# Side-chain substitutions in a minibinder against acyl-CoA-binding protein

The target is acyl-CoA-binding protein from a Deltaproteobacteria bacterium: MVLNDDFKSAAERVTQLPKRPPNDILLQLYALFKQSTVGDVTGDRPGFADFEGRAKFDAWNKLQGKSADEAKQEYISLVEKLEQDAAG

The starting design is a 90-residue minibinder: NLEIERLKKDTKELRKKVKSGKYSTKSLAQEFFYLQLRHDYPEDIAETFAKQGDEEAKKIYKILKKIHKAVKKLEKLLKEYIKAEAEANQ

Predicted starting complex, target first:
């Protein structure tokens, strides 16, 4: 399926963007990547002192129920938007 | 890899800020949060595709694992600084 190749290509390109994405967009990229590759978040929400872990868990949890294919399509679109924004 | 070079620089600079004692714990914790997220995301990507046999991803993952160790040491340093500040305020 071409979708998996396009997803891998997008994941490779996002690490070479000339401008770093804003943090809220990075959390969205993280969450979509995890939903695409792992599925629904499992386990306990990290403790209150683990700010980064809590933010990642919360972002991923919002995608609960989203299919892997749907998450991959959204991931690709977000990366393409970031590439368009960098180009002007 | 451009993000690897950025991560190395960010880790070194934040470590200096923590050791200086000149910055608020809130400011340092926020910067560390950003550093963690910026490191963890490319490491997850590299790990995922390295497990699928991608040779370039294996090389990237190895480098990011080394940076991960530096980030973990920085986390420990920051936690010690936060604890010391909290005790000084009591």
């Amino acid at each position: 399926m071409v979708l998996n190749d396009d997803f891998k290509s997008a994941a490779e390109r996002v690490t070479q963007l000339p401008k770093r994405p804003p943090n809220d967009i990075l959390l969205q990229l993280y969450a979509l990547f995890k939903q695409s590759t792992v599925g629904d978040v499992t386990g306990d929400r990290p403790g209150f002192a683990d700010f980064e872990g809590r933010a990642k868990f919360d972002a991923w949890n919002k995608l609960q129920g989203k299919s892997a294919d749907e998450a991959k399509q959204e991931y690709i679109s977000l990366v393409e938007k970031l590439e368009q924004d960098a180009a002007g | 890899n451009l993000e690897i070079e950025r991560l190395k620089k960010d880790t070194k600079e934040l470590r200096k800020k923590v050791k200086s004692g000149k910055y608020s714990t809130k400011s340092l914790a926020q910067e560390f949060f950003y550093l963690q997220l910026r490191h963890d995301y490319p490491e997850d990507i590299a790990e995922t595709f390295a497990k699928q046999g991608d040779e370039e991803a294996k090389k990237i993952y190895k480098i990011l694992k080394k940076i991960h160790k530096a980030v973990k040491k920085l986390e420990k340093l920051l936690k010690e600084y936060i604890k010391a500040e909290a005790e000084a305020n009591q």

The site combines a largely nonpolar helical surface (target A11, V14, L26, L27, L29, Y30, F33 and Y75) with a loop from L17 to P22 and charged residues including K8, R20, K34, E52 and K56. The binder's second helix covers the helical surface, while its first meets the loop. All structures and outcomes are computed, with each substitution's effect inferred from how a prediction model rates the interface.

## 1. Y41F + D44E

This pair is predicted to improve binding and is carried forward. Binder F41 gives up tyrosine's hydrogen bond to target Y75 but stays among V14, L29, Y30 and Y75, adding L26 and F33. On the same helix, D44 only grazes the target, whereas the longer E44 lies against target F33 and forms a salt bridge with K34. Either substitution could account for the gain.

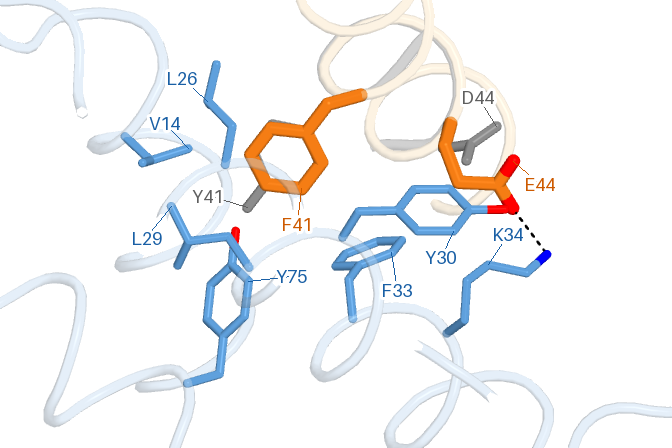
Y41F + D44E near target V14, Y30, F33, K34 and Y75, with old side chains gray, new ones orange and target residues blue. Dashes in these pictures mark polar contacts in a single prediction; the description keeps to bonds found in a majority of the models.

## 2. Y34H

Y34H ranks higher and joins the best design so far. Like tyrosine, histidine in this second-helix position rests against target N23, but it also hydrogen-bonds to the backbone of P21. The smaller polar ring seems to suit the loop's edge, even though binder E3 loses its salt bridge with target R20.

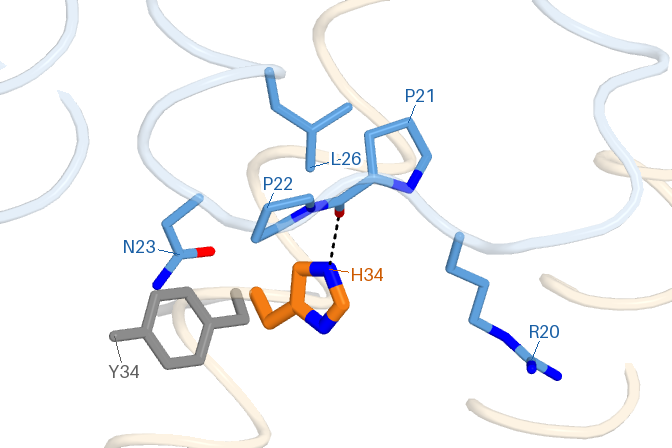
Y34H beside target R20, P21 and N23.

## 3. P42T + A70S

The mutant is a better predicted binder, and both substitutions are kept. Binder position 42 only brushes target T15 with either residue, and position 70, in the third helix, has no persistent target contact. Removing proline may relax the second helix, where H34 now meets target R20 and R38 meets L26, but neither substitution is tested alone.

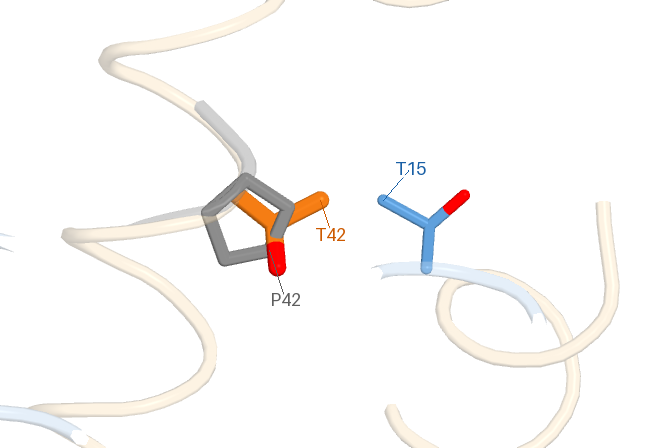
P42T near target T15.

## 4. D10A + L37M

Together these are predicted to impair binding. Alanine removes the salt bridge from the binder's first helix to target R20, and binder R6 and H34 also stop packing against that arginine. In the second helix, M37 retains leucine's contacts with target L26, L27 and K56 but exchanges N23 for E52. The lost charge pairing is a plausible cause, although methionine may contribute.

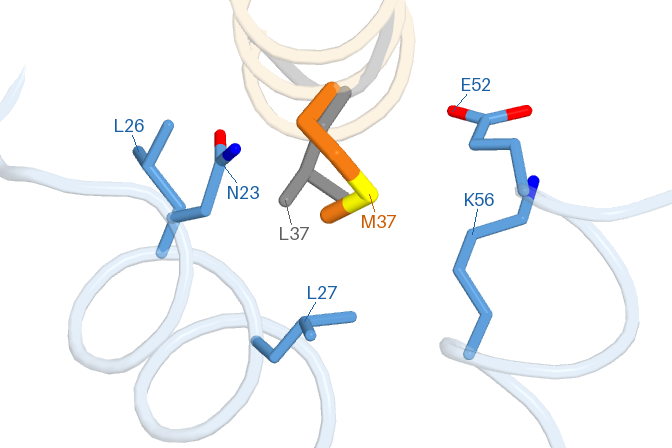
L37M among target N23, L26, L27, E52 and K56.

## 5. L2M

L2M leaves predicted binding essentially unchanged and is not adopted. Both side chains lie against target Q16 from the start of the binder's first helix. The mutant adds a backbone hydrogen bond to Q16, with no evident benefit.

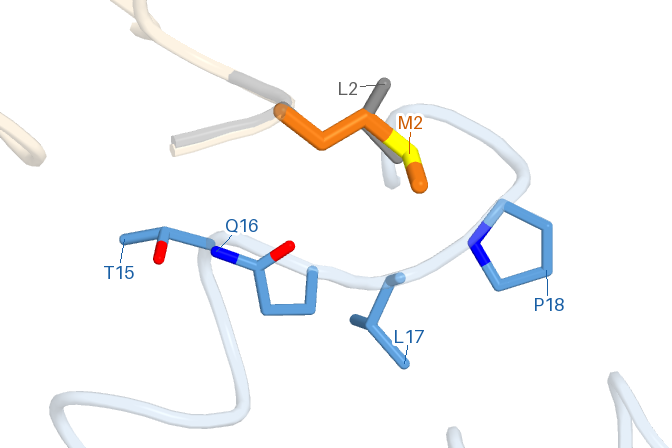
L2M beside target Q16.

## 6. D54Q

This mutant ranks about level with the best design so far, which retains D54. In a binder loop, aspartate forms a salt bridge with target K8 but sits near the like-charged E12. Neutral glutamine hydrogen-bonds to K8 instead, so the lost attraction and the relieved repulsion may cancel.

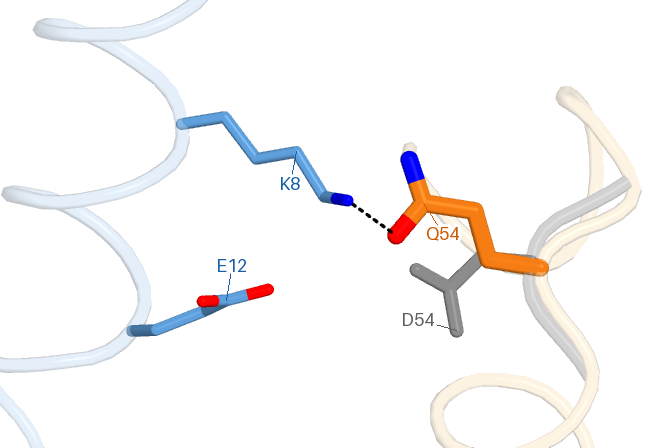
D54Q with target K8 and E12.

## 7. I45Y

I45Y gives a poorer predicted binder. Isoleucine in the second helix fits against target A11 and F33; tyrosine keeps both and extends to E12 and T15. Neighboring binder F49 loses contact with A11, suggesting that the larger ring disturbs the packing around it.

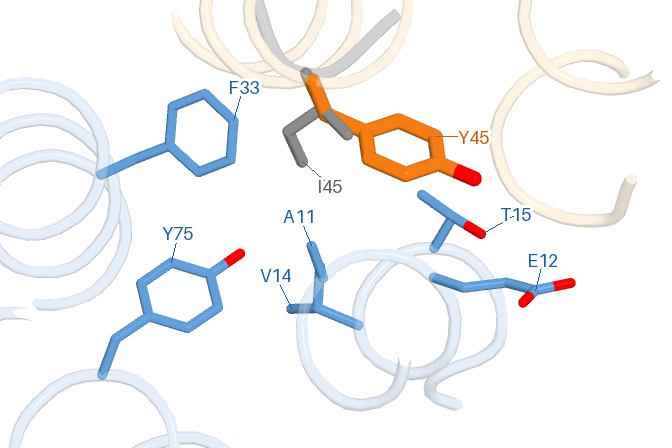
I45Y near target A11, E12, T15 and F33.

## 8. R38Q

The R38Q mutant ranks lower. Glutamine preserves this second-helix position's contacts with target R20 and L26 while removing a positive charge near R20, which might seem helpful. However, binder H34 loses its hydrogen bond to the target P21 backbone, and F41 loses contact with Y75. Arginine may therefore support its neighbors' placement.

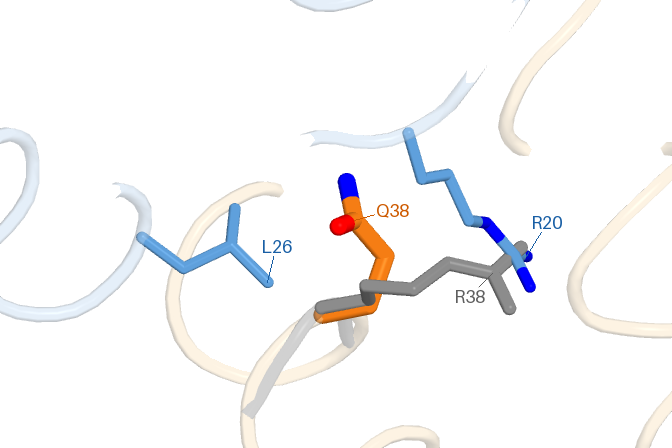
R38Q against target R20 and L26.

## 9. L37Y + T48S

This combination is predicted to impair binding severely. Tyrosine at binder position 37 keeps target N23 and L27 and gains E52, but leaves L26 and K56; binder F33 also loses N23 and A55. Farther along the helix, serine lacks threonine's methyl group and retains target F33 but not T37. Packing changes at both positions, so this mutant alone cannot apportion the loss.

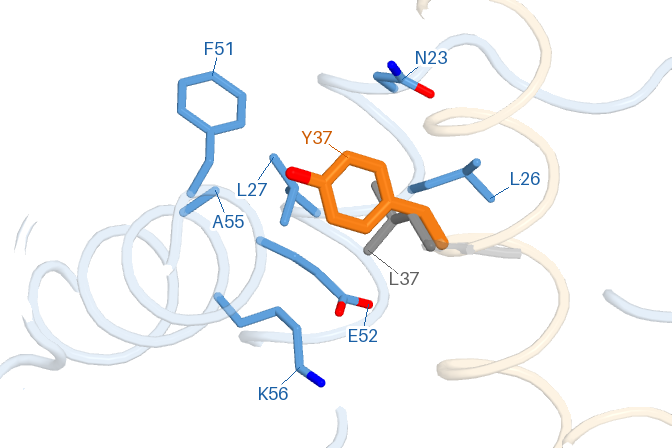
L37Y with target N23, L26, L27, E52 and K56.

## 10. T48D

With T48D, the design is a poorer predicted binder. Aspartate touches target F33 and T37, as threonine does, but places a charge against an aromatic ring without gaining a salt bridge. That mismatch may explain why adjacent binder F49 loses its contact with target F33.

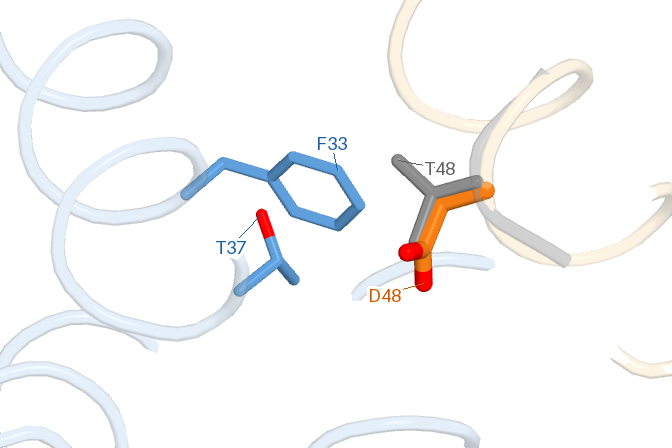
T48D beside target F33 and T37.

## 11. F33K + I45M

The double mutant ranks lower. Binder F33 spreads across target N23, F51, E52 and A55, whereas lysine merely skims N23 and forms no salt bridge with E52. Binder M45 keeps isoleucine's contacts with target A11 and F33 and adds V14. Losing the aromatic ring looks the likelier cause, though the two effects are not separated.

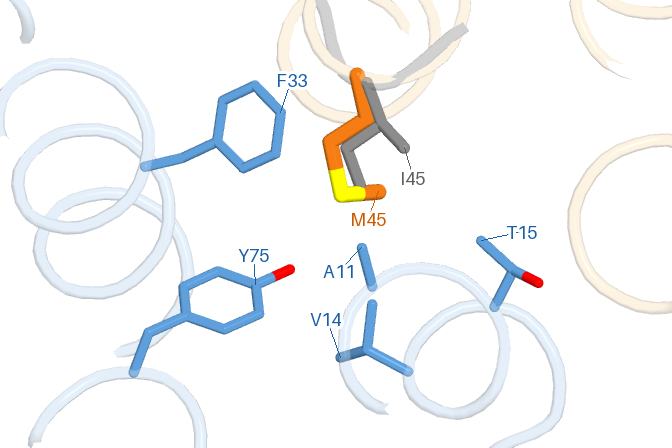
I45M near target A11, V14 and F33.

## 12. D10Q

Predicted binding is impaired by D10Q. Glutamine is polar but uncharged, and scarcely reaches target R20, with which aspartate forms a salt bridge. Binder N1 and E3 also lose hydrogen bonds to target T15. Consistent with the mutant containing D10A, this suggests that the charge pair helps hold the first helix in place.

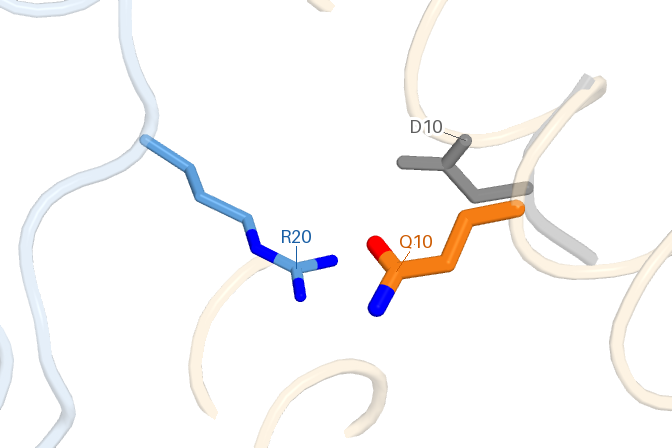
D10Q facing target R20.

## 13. L37F

L37F ranks far lower. Phenylalanine keeps target L26, L27 and K56, reaches Y30 and E52, and adds a backbone hydrogen bond to E52. Yet both this position and binder F33 lose target N23, while H34 loses R20 and its bond to the P21 backbone. The ring apparently gains contacts at the expense of the surrounding fit.

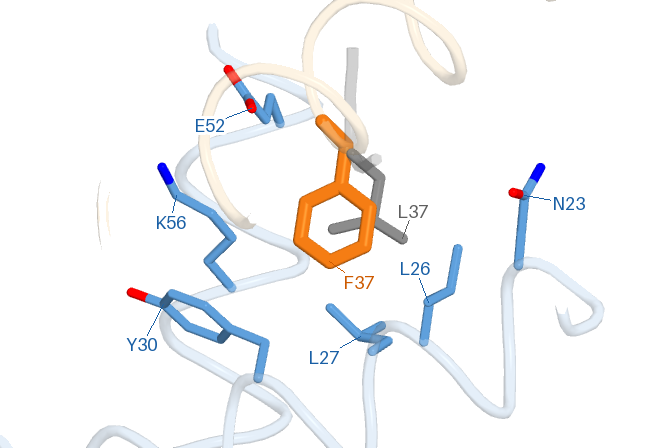
L37F among target N23, L26, L27, Y30, E52 and K56.

## 14. F33H

Histidine at binder position 33 is predicted to impair binding. It still touches target F51 but gives up phenylalanine's contacts with N23, E52 and A55. Like lysine earlier, the smaller polar ring fails to cover this patch, which appears to need a broad nonpolar face.

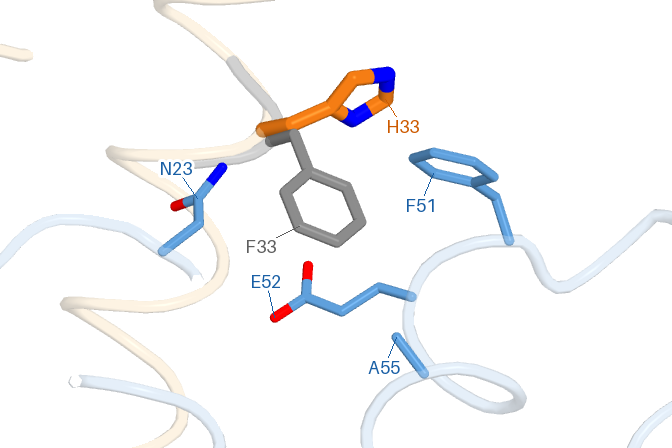
F33H near target N23, F51, E52 and A55.

## 15. N1L + R6H

These substitutions yield a poorer predicted binder. At the binder's N-terminus, leucine replaces a hydrogen bond to target T15 with simple packing. In the first helix, H6 hydrogen-bonds to target R20 but loses arginine's bonds to the L17 and P18 backbone, and the salt bridge from binder D10 to R20 disappears. A looser hold on the loop is a plausible explanation, with neither substitution isolated.

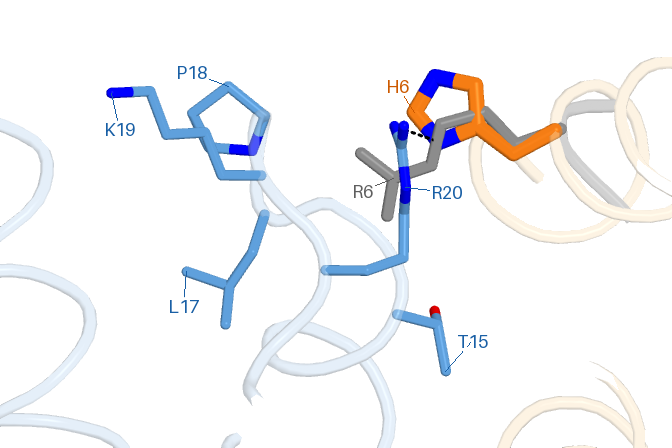
R6H beside target L17, P18 and R20.

## 16. L37Y

On its own, L37Y ranks lower. Tyrosine retains all of leucine's target partners and adds E52, but binder F33, one helical turn away, loses target N23, E52 and A55. Crowding by the ring is a likely reason. The drop is smaller than with L37Y + T48S, suggesting that serine adds to the loss in that pair.

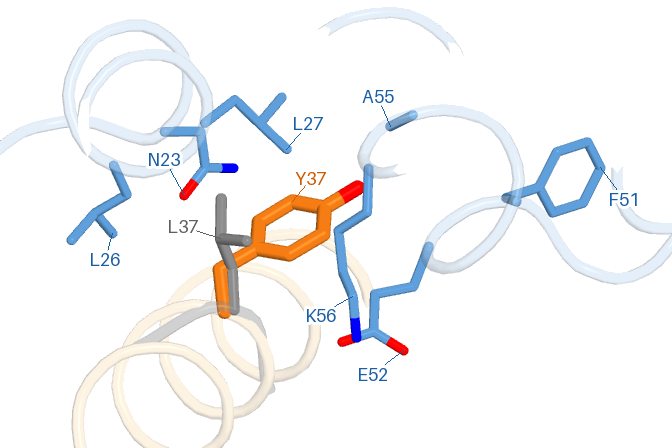
L37Y among target N23, L26, L27, E52, A55 and K56.

## The resulting design and what the target favors

The best design overall comes from mutant 3 and carries Y34H + Y41F + P42T + D44E + A70S. It ranks far above the start, with a confidently predicted interface.

Its sequence is: NLEIERLKKDTKELRKKVKSGKYSTKSLAQEFFHLQLRHDFTEEIAETFAKQGDEEAKKIYKILKKIHKSVKKLEKLLKEYIKAEAEANQ

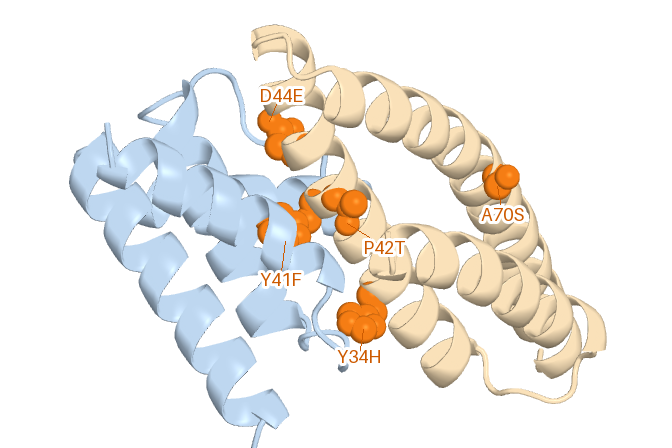
The final complex, with the target pale blue, the binder pale orange and side chains that differ from the start as orange spheres.

The predictions favor a second helix with closely fitted side chains: phenylalanine at binder position 33 over target F51 and A55, leucine at 37 against L26 and L27, isoleucine at 45 against A11, and threonine at 48 against target F33 and T37. Binder F41, beside target V14 and Y75, and E44, paired with K34, are favored jointly, as are T42 and S70.

Around the target loop, the predictions favor polar partners: binder D10 for the charge of R20, H34 for the P21 backbone, and R38 despite its like charge near R20. Binder R6, which bonds to the L17 and P18 backbone, and N1 are preferred to the replacement pair tested. Positions 2 and 54 tolerate the alternatives tried.

The substitutions to avoid, on these predictions, are aromatic rings at binder positions 37 and 45, polar replacements at 33, aspartate at 48, and loss of the charge at 10 or 38. An added contact appears to be worth little when it displaces those of neighboring residues.